# An antibody Fv against putative 2'-deoxynucleoside 5'-phosphate N-hydrolase 1

The surface covered by this antibody ran from a strand of the target, through a polar loop, into a helix rich in charged side chains, with neighboring helices at its rim. The target was a metazoan putative 2'-deoxynucleoside 5'-phosphate N-hydrolase 1.

Target sequence: MRWAIAGQNMSQSGRQDVAIYQQIVTCLKSYGTVLTEHVAFPELELVEKNLNDAEILERDMQWLSKAQVVVAEVTQPSLGVGFEIARAITLNKPVLCLFRPSSGQRLSALIRGSANNRSFFVGNYEQRDDFEKFIQDFMGYCSQKRTV

Starting Fv: VH: QVQLVQSGAEVKKPGASVKVSCKASGYTFTDYYIHWVRQAPGQGLEWMGTISKNGKWANYAQKFQGRVSMTRDTSTSTVYMELSSLRYEDTAVYYCAREDRDYNSKFLTFTFRGLAYWGQGTLVTVSS VL: QSVLTQPASVSGSPGQSITISCTGTSSDVGNLIYASWYQQHPGKAPKLMIYEVSKRPSGVSSRFSGSKSGNTASLTISGLQAEDEADYYCFSIAGIDVYVFGGGTKLTVL

Modelled complex:
Amino acid sequence: MRWAIAGQNMSQSGRQDVAIYQQIVTCLKSYGTVLTEHVAFPELELVEKNLNDAEILERDMQWLSKAQVVVAEVTQPSLGVGFEIARAITLNKPVLCLFRPSSGQRLSALIRGSANNRSFFVGNYEQRDDFEKFIQDFMGYCSQKRTV
Amino acid sequence: QVQLVQSGAEVKKPGASVKVSCKASGYTFTDYYIHWVRQAPGQGLEWMGTISKNGKWANYAQKFQGRVSMTRDTSTSTVYMELSSLRYEDTAVYYCAREDRDYNSKFLTFTFRGLAYWGQGTLVTVSS
Amino acid sequence: QSVLTQPASVSGSPGQSITISCTGTSSDVGNLIYASWYQQHPGKAPKLMIYEVSKRPSGVSSRFSGSKSGNTASLTISGLQAEDEADYYCFSIAGIDVYVFGGGTKLTVL
């Protein structure tokens, strides 16, 4: 099982986002390979500083193409994450979006409206067991869809 | 039916440690977080921390970081809180409480129902 | 810096309605969308009265209600009775796996 994870990198405020991403990546690794680990590890973020915009896009689209499923942390608004989610939908990839309502942020209607309980899910979480449960249930749905 | 029964009162000297137990019954033990909350005499409730459903991790209030350890034993359905390097201000009633959540697997959402079930409390007195 | 602020005390007469406030001073409490309220009589464990701002658990009298406006959650007790004399605490999520109680409010029934 190959995962692509989308989320805001170190340009976000606060280091707590990095810890959350690391916990999400750790959970996903129990189900398969995470292709985009650099989102969760700040020292790996430096790899992007040597790429131009077209190279970043090409790399990210290659990872999305190889991924069997996509998990996106969507609490902090990001045009890049929204672009990746839209591309994942076009590629018929199953998508799980993780959103934390207590952040005070408002999730876009375009992301909420994409939820269909079959191939696109939005999981509202506040603690680690919440997103772990949502990942487990998402994997159950993805396994049931293997014959389509 | 849900019950949380705590160990009895303890008297400790400054610098010692105390380990309070909380035995759960009437529900599936591994389905719920357990929180520890203390209350010094004449004072308010103070959240100390929580332990995960499987006991693999715990999260503590910053004030107690480094002095508190929370564990659970699924074979006996018991949660433990150990507080070390005791001081006079650690004299308090210590409660365990179960956090309730309802998950909706169809929509991947939850309802937070708070701390519905509490132990009876354990008085820990720190004196010389 | 207090994260959840409650008045130290409130009082009322039997039959009146009273309201206890709980104000969040940190963005981490998320406009108190997960606020819960606990009643505590002397020598007893706390009892859950309200969860998720306004929901009542089974067995809690409809005299108890909750609401919020912005960063302030409120517990209202209508038809005040002598047995309502107790300490009241608000409680909220204050981060991932982090929680906090308000300082508590003593309700006196005169």

Every structure and every effect on binding described here came from computation, and none was measured. Residues are numbered sequentially along each chain. H: and L: mark the binder's heavy and light chains, and target residues have no prefix.

## The light-chain loops and CDR-H2

The first mutant, L:I93→N in CDR-L3, left predicted binding unchanged. The isoleucine had rested against E126, whereas asparagine hydrogen-bonded to both E126 and S102. Polar bonds apparently made an even trade for the packing, and the starting design remained the running best.

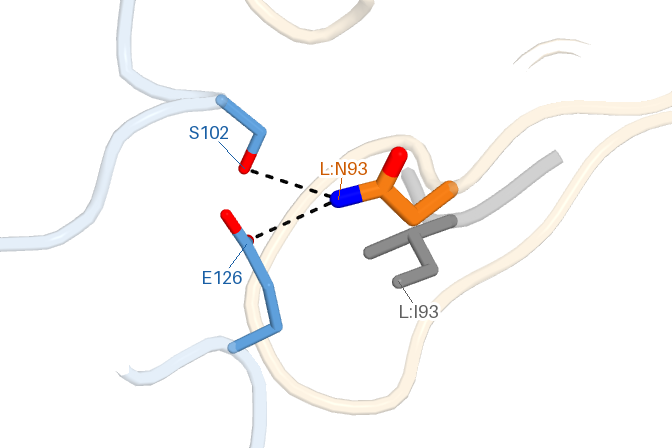
L:I93→N is shown near S102 and E126, with the old side chain gray, the new one orange and target residues blue. Here and below, any dashes link polar atoms that lie close in one sampled model; a bond that most other predictions lack is treated as absent in the text.

Combining H:K53→R, L:Y34→H and L:I96→L made no real difference in silico. In CDR-H2, arginine turned a glancing contact with D129 into a salt bridge. In CDR-L1, histidine preserved the tyrosine's contacts with E126, while the CDR-L3 leucine exchanged R100 for Q127 and R128. Hydrogen bonds from H:Y33 to Q127 and H:N59 to R128 disappeared, perhaps offsetting any gains.

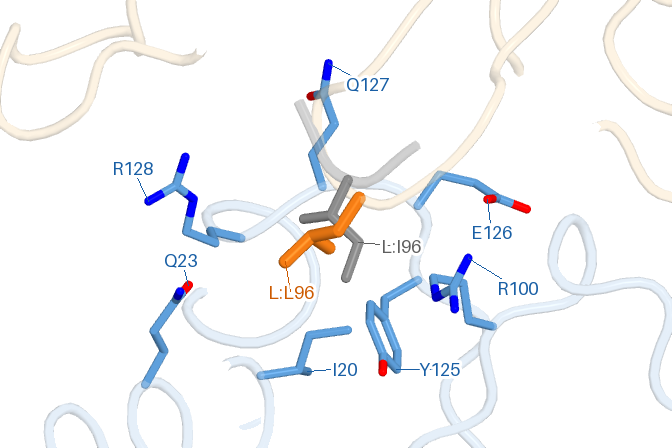
L:I96→L is shown among I20, Q23, R100 and Y125 through R128.

With H:K53→H, L:D28→S and L:I33→A, computed binding also held level. Histidine hydrogen-bonded to D129. In CDR-L1, serine only grazed S102, and the short alanine gave up packing against P101. Elsewhere, H:K56 gained a salt bridge to E132, but hydrogen bonds to E126, Q127 and R128 were lost. Neither triple mutant was carried forward.

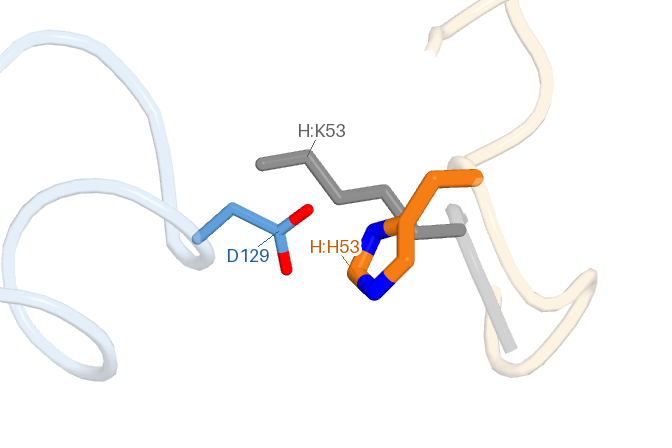
H:K53→H is shown beside D129.

## The polar loop and the charged helix

The mutant bearing H:R101→T, L:Y34→R and L:I93→L was far less likely to bind, by the model. In CDR-H3, H:R101 had supplied a salt bridge to D130 and a hydrogen bond to Q127, and both light-chain residues had touched E126. The mutant could not be placed reliably on the target. Removing the positive charge beside D130 may have hurt, but no single substitution could be blamed.

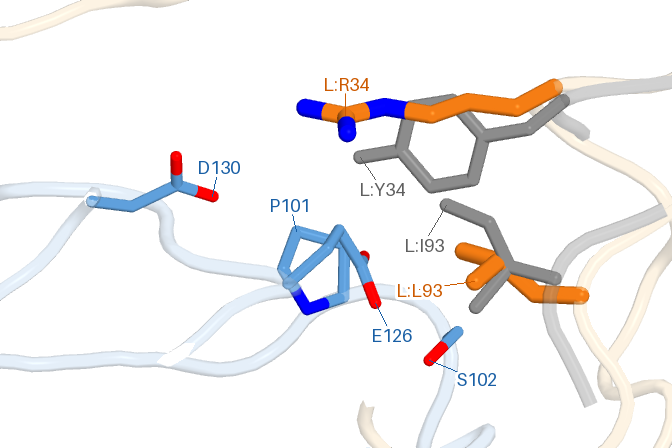
L:Y34→R and L:I93→L are shown with P101, S102, E126 and D130.

H:Y103→L, alone in CDR-H3, sharply reduced predicted binding. Tyrosine had hydrogen-bonded to D130 and lain against D130, K133 and F134. No dependable complex emerged for leucine, which has neither the flat ring nor the hydroxyl that probably suited this helix face.

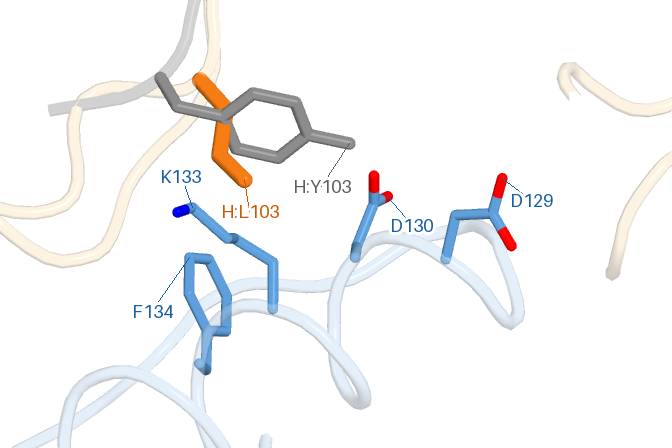
H:Y103→L is shown with D129, D130, K133 and F134.

H:R101→K was computed to be neutral and was not adopted. Lysine retained the Q127 hydrogen bond and D130 salt bridge, suggesting that either long, positive side chain could serve here.

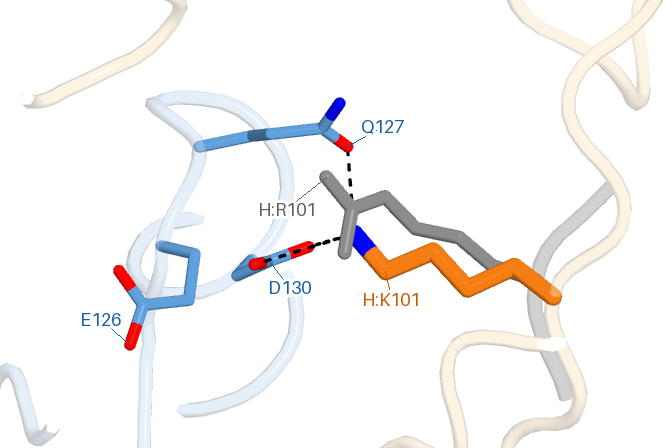
H:R101→K is shown near E126, Q127 and D130.

Computed binding went down steeply with L:D97→L in CDR-L3. Aspartate had touched Q127 and formed a salt bridge with R128. The mutant's position on the target was uncertain, but a hydrocarbon side chain cannot pair with arginine's charge, which plausibly contributed to the loss.

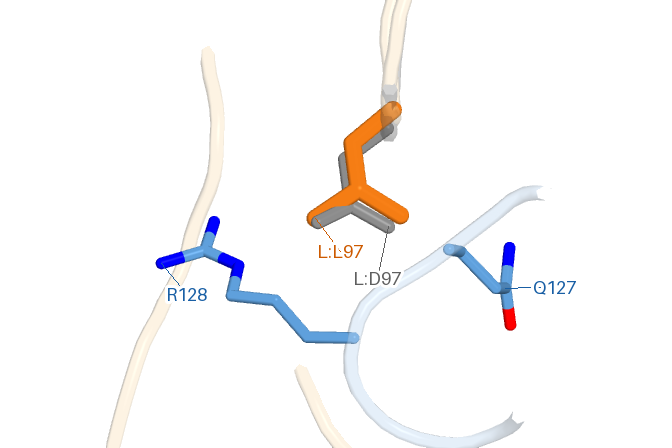
L:D97→L is shown with Q127 and R128, the mutant laid onto the earlier design's pose.

H:E99→Q in CDR-H3 outperformed the starting design in silico and became the running best. Both side chains hydrogen-bonded to Q127. Nearby, H:L108 gained packing against G123 and H:F110 against K133, although H:N59 lost its bond to R128. Since Q127 lies among the acidic E126, D129 and D130, the amide may have kept a useful hydrogen bond while relieving charge repulsion.

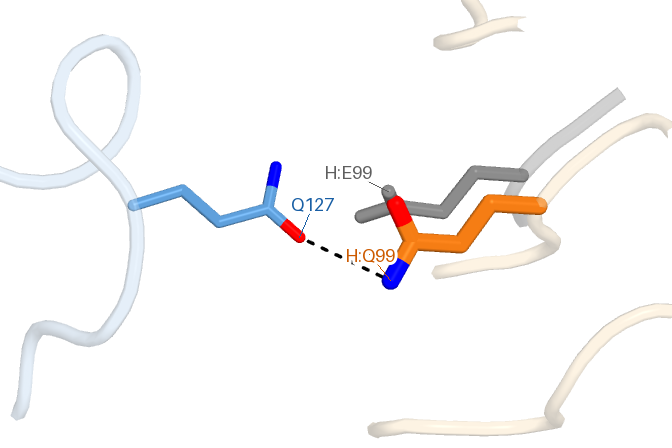
H:E99→Q is shown beside Q127.

## Around Q127 and the I20 patch

Added to this design, L:I96→L improved predicted binding and was kept. In this background, isoleucine had contacted I20, R100 and Q127. Leucine held on to I20 and Q127 but left R100 for the rings of Y125 and F131. Branching one carbon farther from the backbone probably fitted this hydrophobic patch better. CDR-H3 also gained backbone hydrogen bonds to N124, while H:R101 lost its bond to Q127. The same substitution had shown no benefit in the earlier triple mutant, where its companions or the different background may have masked it.

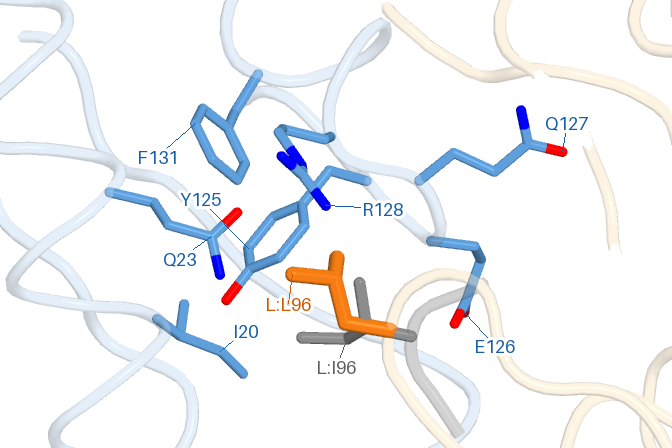
L:I96→L is shown among I20, Q23, Y125 through R128, and F131.

H:Q99→Y underperformed the running best in silico. Tyrosine merely brushed Q127, where glutamine had made a hydrogen bond, and H:Y33 and H:R101 lost contacts with Q127 too. Being uncharged was apparently insufficient without a well-placed polar group, so glutamine stayed.

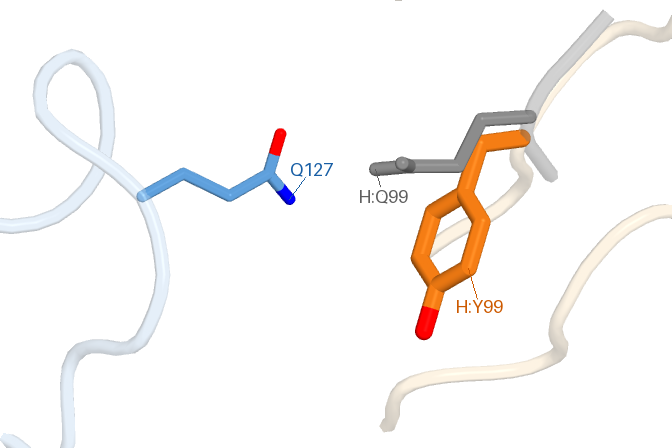
H:Q99→Y is shown next to Q127.

## CDR-H3 and CDR-L1 on the flanks

Predicted binding was unchanged by H:F110→Y in CDR-H3, which was set aside. Either ring lay against D130 and F134, and neighboring H:T109 switched from packing against N124 to hydrogen-bonding with it. The extra hydroxyl seemed simply to be tolerated.

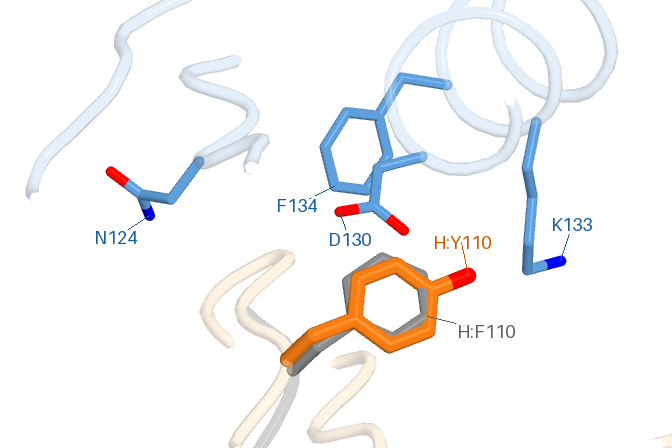
H:F110→Y is shown with N124, D130, K133 and F134.

L:Y34→V in CDR-L1 was computed to be unfavorable. Tyrosine had covered S102 and E126, whereas valine made no lasting contact and was probably too short to reach them. This agreed with the earlier histidine, whose ring had maintained contact with E126.

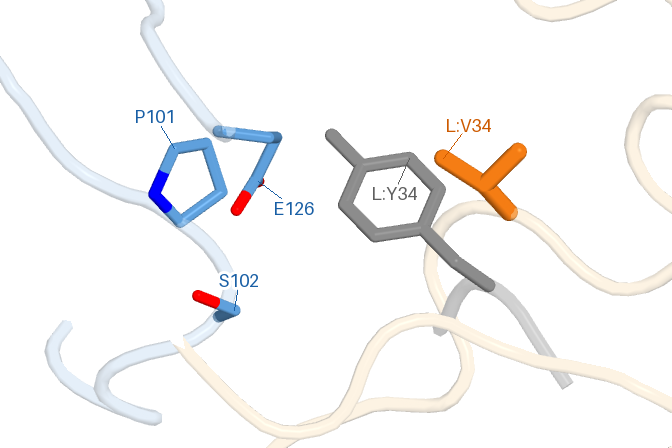
L:Y34→V is shown near P101, S102 and E126.

With H:Y103→Q, computed binding went down. The ring's packing against K133 and F134 vanished, glutamine found no stable partner, and H:R101 lost its salt bridge to D130. As both a nonpolar and a polar replacement had fared poorly, the aromatic ring probably mattered, perhaps partly by positioning the loop.

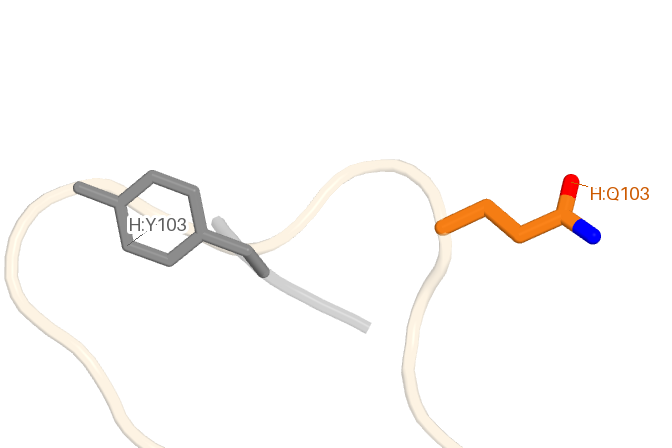
H:Y103→Q is shown with the old binder laid onto the new pose and no target residue near enough to draw.

H:T109→S in CDR-H3 matched the running best in silico without displacing it. Serine sat against N124 as threonine had, so the methyl group appeared dispensable.

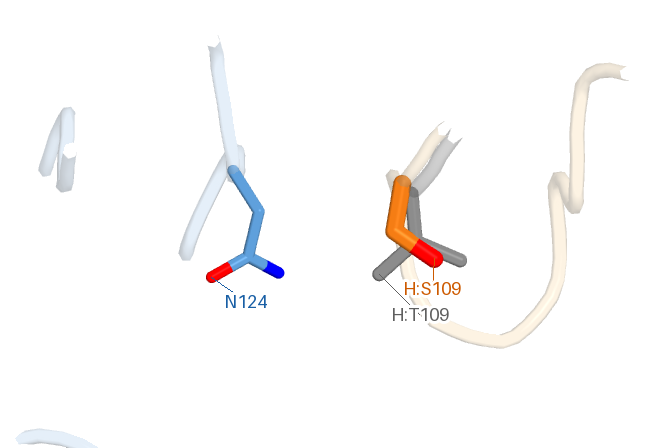
H:T109→S is shown beside N124.

L:S27→A in CDR-L1 left computed binding about where it was and was not retained. Neither residue engaged the target consistently, which probably explained why the hydroxyl mattered little.

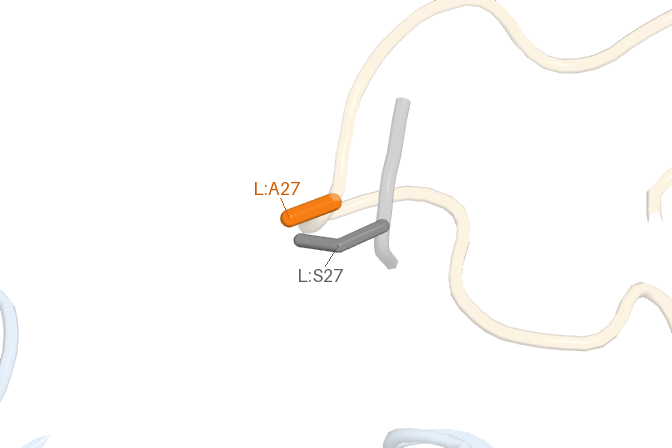
L:S27→A is shown with no target residue close enough to draw.

Together, H:R101→K, H:F107→T and H:F110→Y made the Fv more likely to bind, by the model, and all were kept. Lysine maintained the D130 salt bridge and hydrogen-bonded to Q127, while threonine preserved a backbone hydrogen bond to N124. Tyrosine still lay against D130 and F134 and added a backbone-to-backbone bond with N124, to which H:T109 also gained a hydrogen bond. Some contacts were lost, including that of H:Y103 with K133. Closer pairing with the target strand may explain the net gain. The lysine and tyrosine had each been neutral alone, but H:F107→T was never isolated, so the credit belonged to the combination.

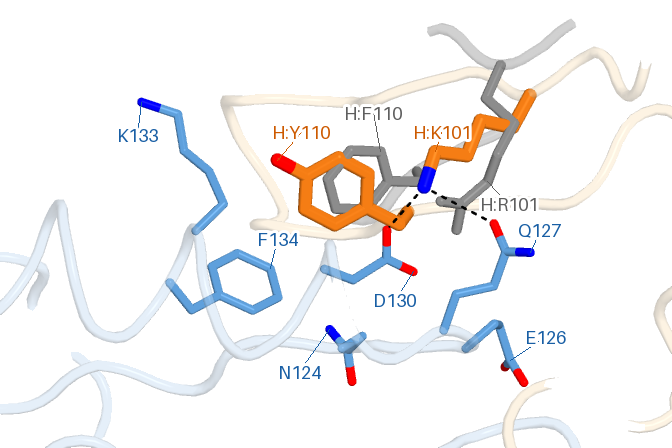
H:F110→Y and H:R101→K are shown with N124, E126, Q127, D130, K133 and F134.

## The whole interface

The best design overall carried H:E99→Q, H:R101→K, H:F107→T, H:F110→Y and L:I96→L. It far outperformed the starting design in silico, and its interface was predicted with confidence.

Final Fv: VH: QVQLVQSGAEVKKPGASVKVSCKASGYTFTDYYIHWVRQAPGQGLEWMGTISKNGKWANYAQKFQGRVSMTRDTSTSTVYMELSSLRYEDTAVYYCARQDKDYNSKTLTYTFRGLAYWGQGTLVTVSS VL: QSVLTQPASVSGSPGQSITISCTGTSSDVGNLIYASWYQQHPGKAPKLMIYEVSKRPSGVSSRFSGSKSGNTASLTISGLQAEDEADYYCFSIAGLDVYVFGGGTKLTVL

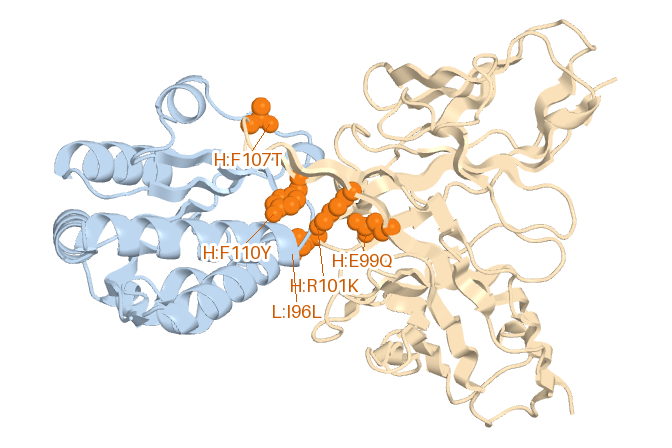
The final complex is shown with the target pale blue, the binder pale orange and side chains that differ from the start as orange spheres.

At the center of this site, the predictions favor hydrogen bonds to Q127 and charges that complement its neighbors: a neutral amide at H:99, lysine or arginine at H:101 facing D130, and aspartate at L:97 beside R128. Around that center, they favor leucine at L:96 against I20, Y125 and F131, tyrosine at H:103 and an aromatic ring at H:110 against F134, and a ring at L:34 that reaches E126. They also favor a CDR-H3 backbone that pairs with N124, with H:L108 lying against F121, V122 and F134.

The choices to avoid, by the model, are a negative charge or a bulky ring at H:99, a hydrophobic replacement at L:97, and loss of the ring at H:103 or L:34.